Scientist: The target is translation initiation factor IF-3 from Phytoplasma, possibly just one domain of it: MSIKYKKNKNKDNFKENKVMDILYNEKIPQGEYLLIDENGEKLGIFDKSLIMNISSEKETDALLISANSSPKVVRLMNYSKFRYQHQKKLKQIKKKQNQIVIKKISMSPNIQDNDLFNTQIPKARNFLIKNNKVKIIIIFRGRMIQHTDLGTYILNKIISNVQDIAIIDTSLKMEGNQMIAFLSPKIKKNN

The starting minibinder is: MTEKEKRILELAELMKDVSESFVEEMTEMIEDGASEEEKKELTTFNSDFMGILGVMLELVLEQ

The predicted pose of the binder on its target:
């Protein structure tokens, strides 16, 4: 039972991931290593030749996971499964970095200054600092629809308090009984 | 900036992103009441991934 049943096909896939130049199986340098099995149990200290025999008997692969420890560490794991799981994780990280999230903040046009300055504006600032877009919604109920100037005043107050970290995506617009504005975080990465 | 320096910075940034992702996922698991086994599995996965990134960084430095 020494036949490896499908592992040897996937040679050029590491070129697709420029940061994944992994030392596995024959690519591991000569030397002695602490060998850890798939469950994390230490099997002992072995040279490369014996590690390759052990991995062959267990029908799995050997990966160098620590090169700056003493002893250096090799772990048995399926290389194809590793590549799938870790490439999937890398895609999730990149998707999260490119995700545009819109956080909604709604309020009444007669909001008190204390709530506006001590609750709503800090909330908007926190979303913007975390690189989220902010949708500000001012809801006019009943007769308040006759006082859109109050909504404009509140939006201008919010804008003046966040313009160091944000820009206005769109001008003010009314949708039914709601005044809506969008704020986007400024892109600022100093070299 | 040299290609070597660019690769070092790319790997360092990736290690930072992986660590941040781990913190977010572990925080969610704790809030959701995940089992100790589930938390250990995430920790082991993160530890393995960080180890492999460390080996890749050492390879770049040897160039």
């Amino acid at each position: 039972m020494s036949i490896k049943y499908k592992k040897n096909k996937n040679k050029d896939n590491f070129k697709e991931n420029k940061v994944m130049d992994i030392l596995y199986n024959e690519k591991i340098p000569q030397g002695e290593y602490l060998l850890i099995d798939e469950n994390g149990e230490k099997l002992g200290i072995f040279d490369k030749s014996l590690i390759m025999n052990i991995s062959s008997e267990k029908e799995t692969d050997a990966l160098l996971i620590s090169a700056n420890s003493s002893p250096k560490v090799v772990r048995l794991m399926n290389y194809s499964k590793f590549r799938y799981q870790h490439q999937k994780k890398l895609k999730q990280i990149k998707k999260k970095q490119n995700q545009i999230v819109i956080k909604k903040i709604s309020m009444s046009p007669n909001i008190q200054d204390n709530d506006l300055f001590n609750t709503q504006i800090p909330k908007a600032r926190n979303f913007l600092i975390k690189n989220n877009k902010v949708k500000i919604i001012i809801i006019f109920r009943g007769r308040m629809i006759q006082h859109t100037d109050l909504g404009t005043y509140i939006l201008n107050k919010i804008i003046s308090n966040v313009q160091d970290i944000a820009i206005i995506d769109t001008s003010l617009k009314m949708e039914g009984n709601q005044m809506i504005a969008f704020l986007s975080p400024k892109i600022k990465k100093n070299n | 900036m040299t290609e070597k320096e660019k690769r070092i910075l790319e790997l360092a940034e990736l290690m930072k992103d992986v660590s941040e992702s781990f913190v977010e996922e572990m925080t969610e698991m704790i809030e959701d009441g995940a089992s100790e086994e589930e938390k250990k599995e995430l920790t082991t996965f993160n530890s393995d991934f960080m180890g492999i990134l460390g080996v890749m960084l050492e390879l770049v430095l040897e160039q």

Colleague: The structures and outcomes we discuss are computed, not measured, and real binding may differ.

Scientist: What does L14W+F45I+F49L do to the binder?

Colleague: It ranks worse than the start, which remains the incumbent. Position 14 is in the binder's first helix, 45 and 49 in its second. Neither design docks convincingly, so contacts can't explain the difference.

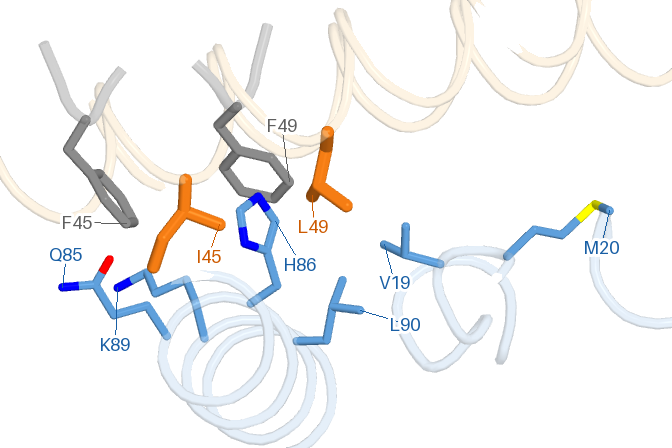
F49L and F45I with target M20, Q85, H86 and K89; close-ups show old side chains gray, new ones orange and target residues blue. Each close-up shows one of several predicted models, with close polar atoms joined by dashes; the description keeps to bonds found in a majority of the models.

Scientist: And L14W+D48Q+F49N?

Colleague: That also ranks worse. Binder position 48, in the second helix, loses its charge and 49 its ring, but the placement is still too uncertain to interpret.

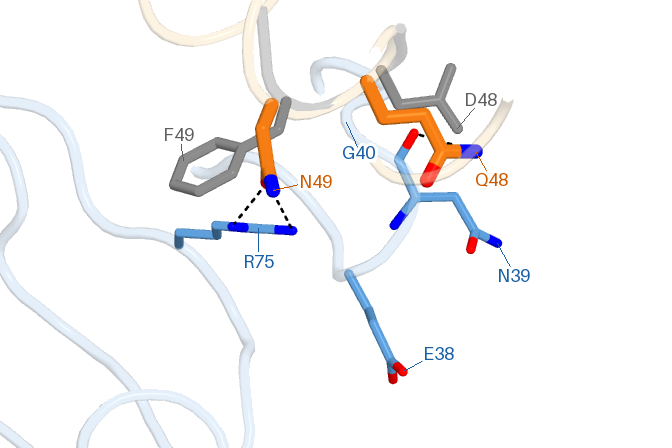
D48Q and F49N with target E38, N39 and R75, the old binder laid onto the new pose.

Scientist: What about D48I+F49Y?

Colleague: The modelled interface improves, making this the incumbent. A definite pose appears, with binder I48 against target strand residues R75 and M77. Binder Y49 lies against F82, H86 and K89 on a target helix and hydrogen-bonds to H86, which phenylalanine's side chain cannot do. Either swap could be responsible.

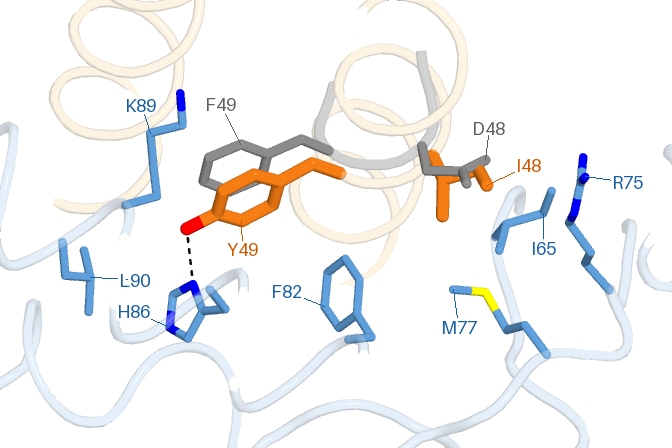
F49Y and D48I with target R75, M77, F82, H86 and K89.

Scientist: How does D17Y+F45L fare?

Colleague: It ranks far worse, and the pose becomes unreliable. In the incumbent, first-helix D17 touches target I93 and hydrogen-bonds to Q97, while binder F45 rests on target F82 and Q85. Tyrosine may be too bulky, or leucine a poor substitute for the ring.

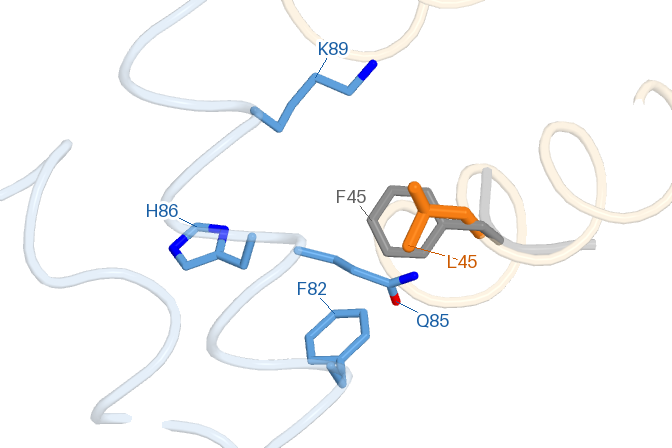
F45L with target F82 and Q85, the variant laid onto the earlier design's pose.

Scientist: And E3D+L14I?

Colleague: The modelled interface deteriorates sharply, leaving no dependable placement. Binder E3, early in the first helix, has no lasting contact, and L14 only grazes target L90 and I93. That explains little, though both replacements generally suit helices less well.

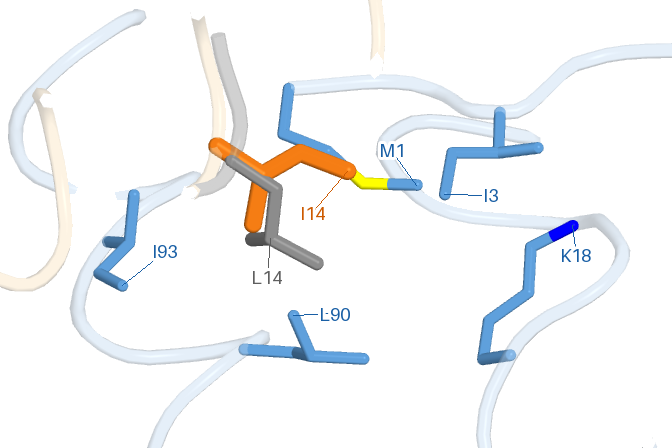
L14I with target K18, L90 and I93.

Scientist: What happens with E10I+L59Y?

Colleague: It ranks about the same, so the incumbent stays. First-helix position 10 loses its faint contact with target F14 and K18, and second-helix position 59 leaves target L23. Binder V55 picks up L23 and E58 hydrogen-bonds to target N68, perhaps compensating.

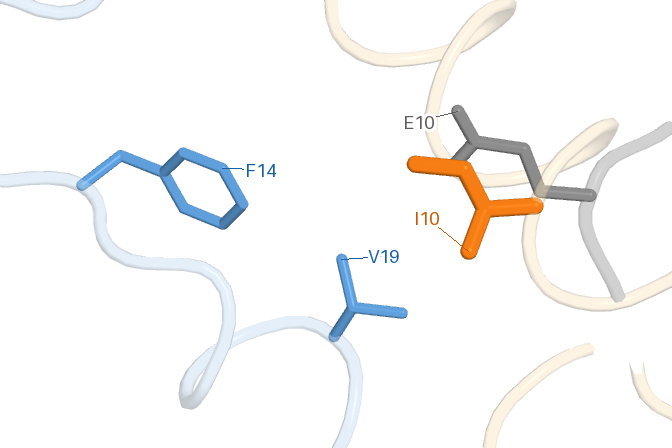
E10I with target F14 and V19.

Scientist: Then R7K+Y49F?

Colleague: This ranks far worse, with the docking now uncertain. In the incumbent, first-helix R7 forms a salt bridge with target D21. Lysine keeps the charge but offers less reach, and F49 lacks the hydroxyl for target H86. Either loss could matter.

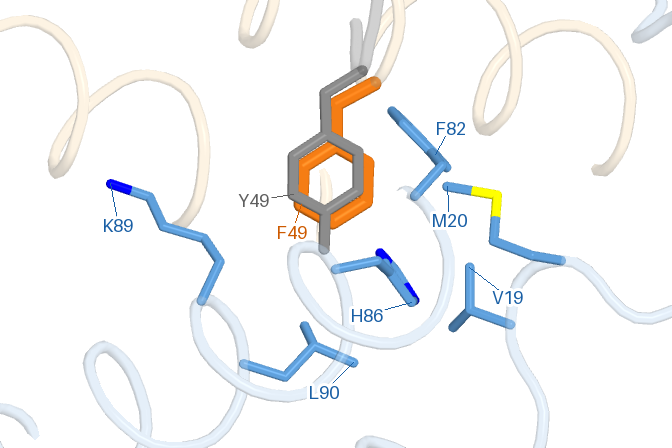
Y49F with target M20, F82, H86 and K89.

Scientist: What does K4R+M56N give?

Colleague: The modelled interface improves greatly, and both swaps enter the incumbent. First-helix position 4 makes no regular contact either way. In the second helix, M56 only skims target loop residues K18, D21 and I22, whereas N56 nestles against M20 and D21 and hydrogen-bonds to D21's backbone. A short amide suits exposed backbone, so it is the likelier cause, though it isn't isolated.

Elsewhere, binder R7 bonds to target V19's backbone, S21 meets target K89 and I48 reaches target F82, while I52 leaves target I22.

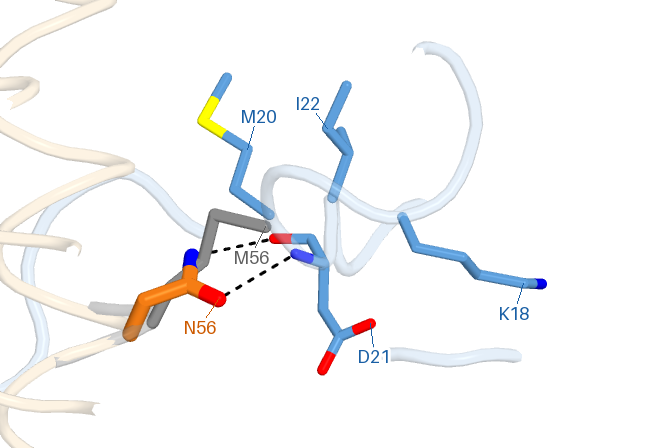
M56N with target K18, M20, D21 and I22.

Scientist: And E10A+Y49F+E58D?

Colleague: It ranks worse. Binder A10 just brushes target V19. Second-helix D58 stays on target A67, trading packing against N68 for a hydrogen bond to its backbone. Binder F49 keeps target M20, H86 and K89 and gains L90, but loses F82 and the H86 hydrogen bond. The pose survives without the hydroxyl here, although both Y49F designs fall behind.

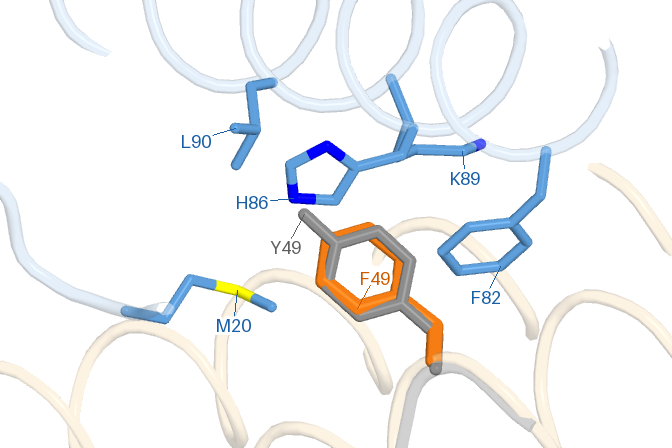
Y49F with target M20, F82, H86, K89 and L90.

Scientist: How about F22Y+F45E?

Colleague: The modelled interface deteriorates badly. First-helix position 22 stays off the target. Binder F45 covers target F82 and Q85, but E45 scarcely reaches Q85, and binder S21 slips off target K89. A carboxylate is probably a poor partner for that aromatic patch.

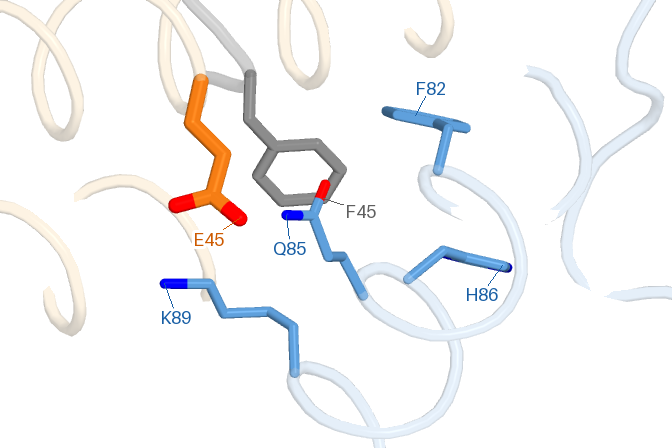
F45E with target F82, Q85, H86 and K89.

Scientist: What comes of I48E+N56Y?

Colleague: It ranks far worse and no longer docks reliably. The swaps replace binder I48, which lies on target R75, M77 and F82, and N56, which bonds to target D21's backbone. Tyrosine may crowd that loop, but the effects can't be separated.

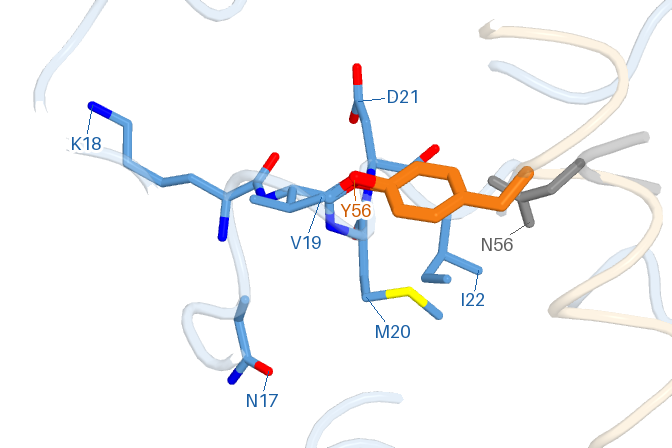
N56Y with target V19, M20, D21 and I22.

Scientist: And S21Y+L53V?

Colleague: Another design that ranks far worse. First-helix S21 touches and hydrogen-bonds to target K89; Y21 instead bonds to Q92 and spreads over Q92, I93 and K96. Second-helix V53 retains leucine's contact with target M20. The contacts don't readily explain the drop, and broader coverage is evidently no guarantee.

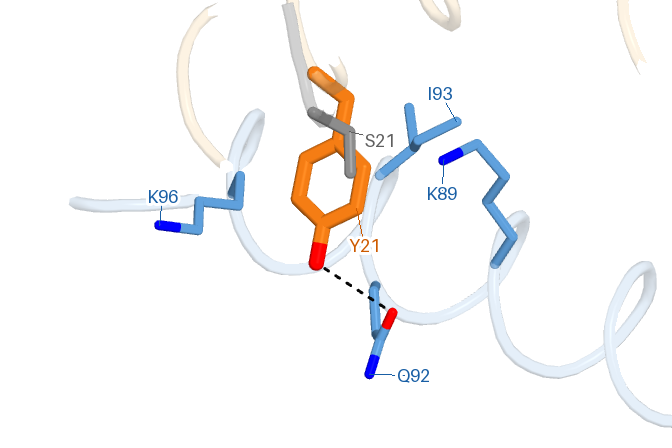
S21Y with target K89, Q92, I93 and K96.

Scientist: What about L14Q+F45Q?

Colleague: The modelled interface deteriorates a great deal. Binder L14 now rests on target V19, whereas Q14 only skims M20 and L90. Binder Q45 loses target F82 and hardly meets Q85, and binder Y49 leaves target M20. Polar amides seem ill suited to these greasy surfaces.

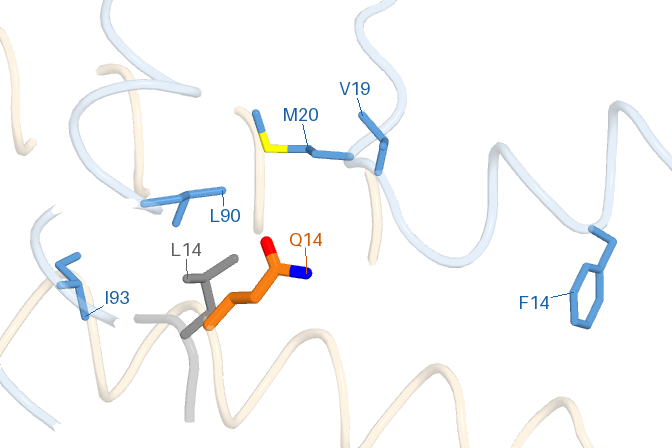
L14Q with target V19, M20, L90 and I93.

Scientist: And E10P+I52V?

Colleague: That ranks worse. Second-helix I52 sits among target M20, I65 and F82, and the shorter valine loses I65. Binder P10 makes no persistent contact, but proline can distort a helix. That might explain why binder R7 loses its bond to target V19 while L11 and L14 gain contacts.

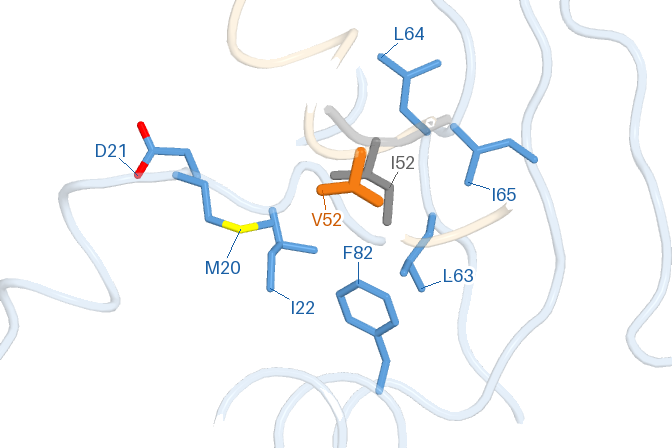
I52V with target M20, I65 and F82.

Scientist: How does L14M+E41R+F45Y do?

Colleague: It ranks worse too. Binder M14 keeps target V19 and adds L90. Binder Y45 keeps target F82 and Q85, adding hydrogen bonds to the backbone of Q85 and H86. Second-helix position 41 stays unengaged, and binder S21 comes off target K89. The contacts give no clear reason, though arginine may be unwelcome near this lysine-rich target helix.

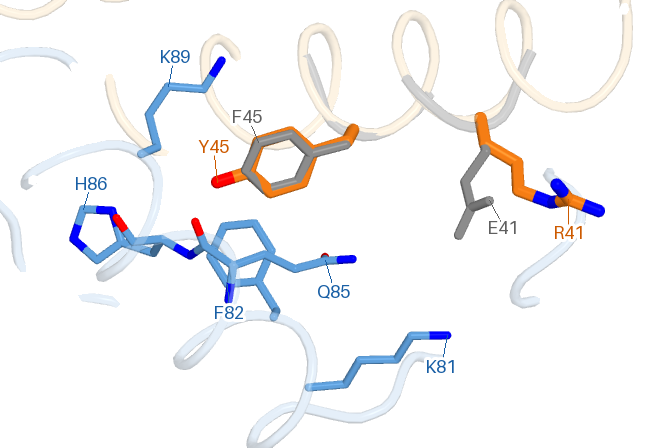
F45Y and E41R with target K81, F82, Q85 and H86.

Scientist: What does E13H+F45G do?

Colleague: The modelled interface deteriorates. First-helix position 13 has no consistent partner before or after. Binder G45 gives up target F82 and Q85, and binder S21, E24 and I48 lose their packing on target K89, K96 and F82, respectively. Removing the ring plausibly loosens the wider interface.

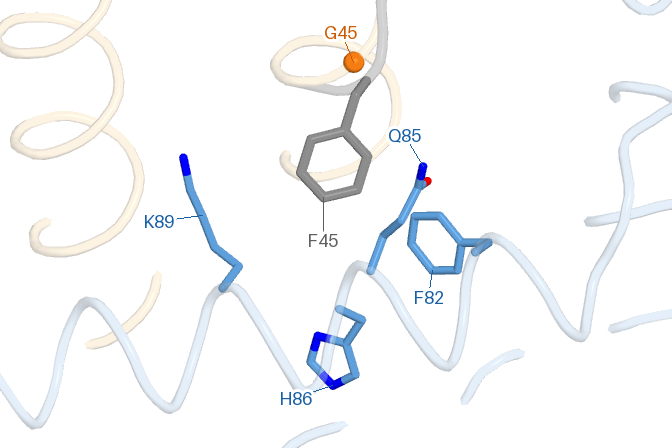
F45G with target F82, Q85, H86 and K89.

Scientist: And L14Y+D17L+I48D?

Colleague: It ranks better and becomes the incumbent. Where binder L14 touches target V19, Y14 also reaches L90 and I93, spanning loop and helix. Binder L17 gives up aspartate's hydrogen bond to target Q97 but lies against I93 and Q97. Binder D48 loses target F82, keeps R75 and M77, and forms a salt bridge with R75. Better hydrophobic coverage and charge pairing could both contribute. Since the starting aspartate is back, isoleucine at 48 is not essential to the pose.

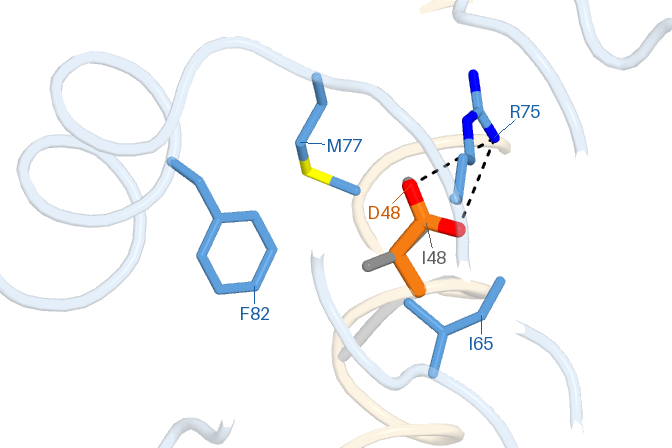
I48D with target I65, R75, M77 and F82.

Scientist: Which design is best overall?

Colleague: That one, carrying K4R+L14Y+D17L+F49Y+M56N relative to the start. It ranks far better than the start, with a confidently predicted interface: MTEREKRILELAEYMKLVSESFVEEMTEMIEDGASEEEKKELTTFNSDYMGILGVNLELVLEQ

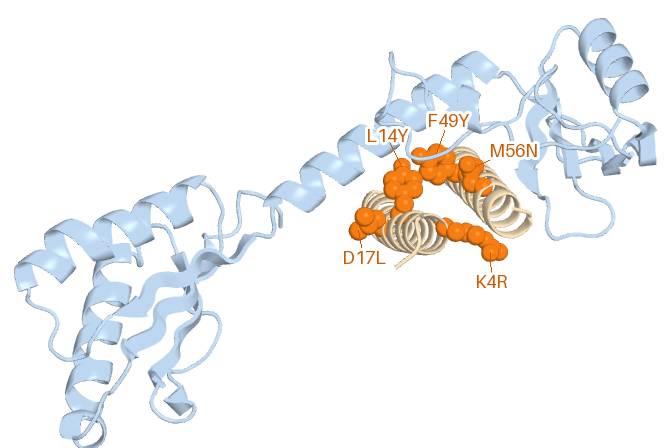
The final complex, target pale blue and binder pale orange, with side chains that differ from the start as orange spheres.

Scientist: So what does this target want from a binder?

Colleague: The predictions favor a hydrophobic center with well-placed polar groups. On the second helix, that means F45 against target F82 and Q85, Y49 bonding to target H86, and I52 reaching target M20, I22, I65 and F82. Binder L53 covers target M20, and V55 lies along target L64 to A67. On the first helix, Y14 and L17 cover the surface around target I93.

Around that center, they favor binder N56 and R7 bonding to the backbone of target D21 and V19, a small S21 bonding to target K89, and E58 against target A67 and N68. Acidic side chains suit the basic rim: binder E24, E25, E41 and D48 pair with target K96, K89, K81 and R75, respectively.

They disfavor replacing F45, dropping Y49's hydroxyl, shortening I52, putting tyrosine at 21 or 56, and placing proline in the first helix. Every swap comes with others, though, so each preference is an inference.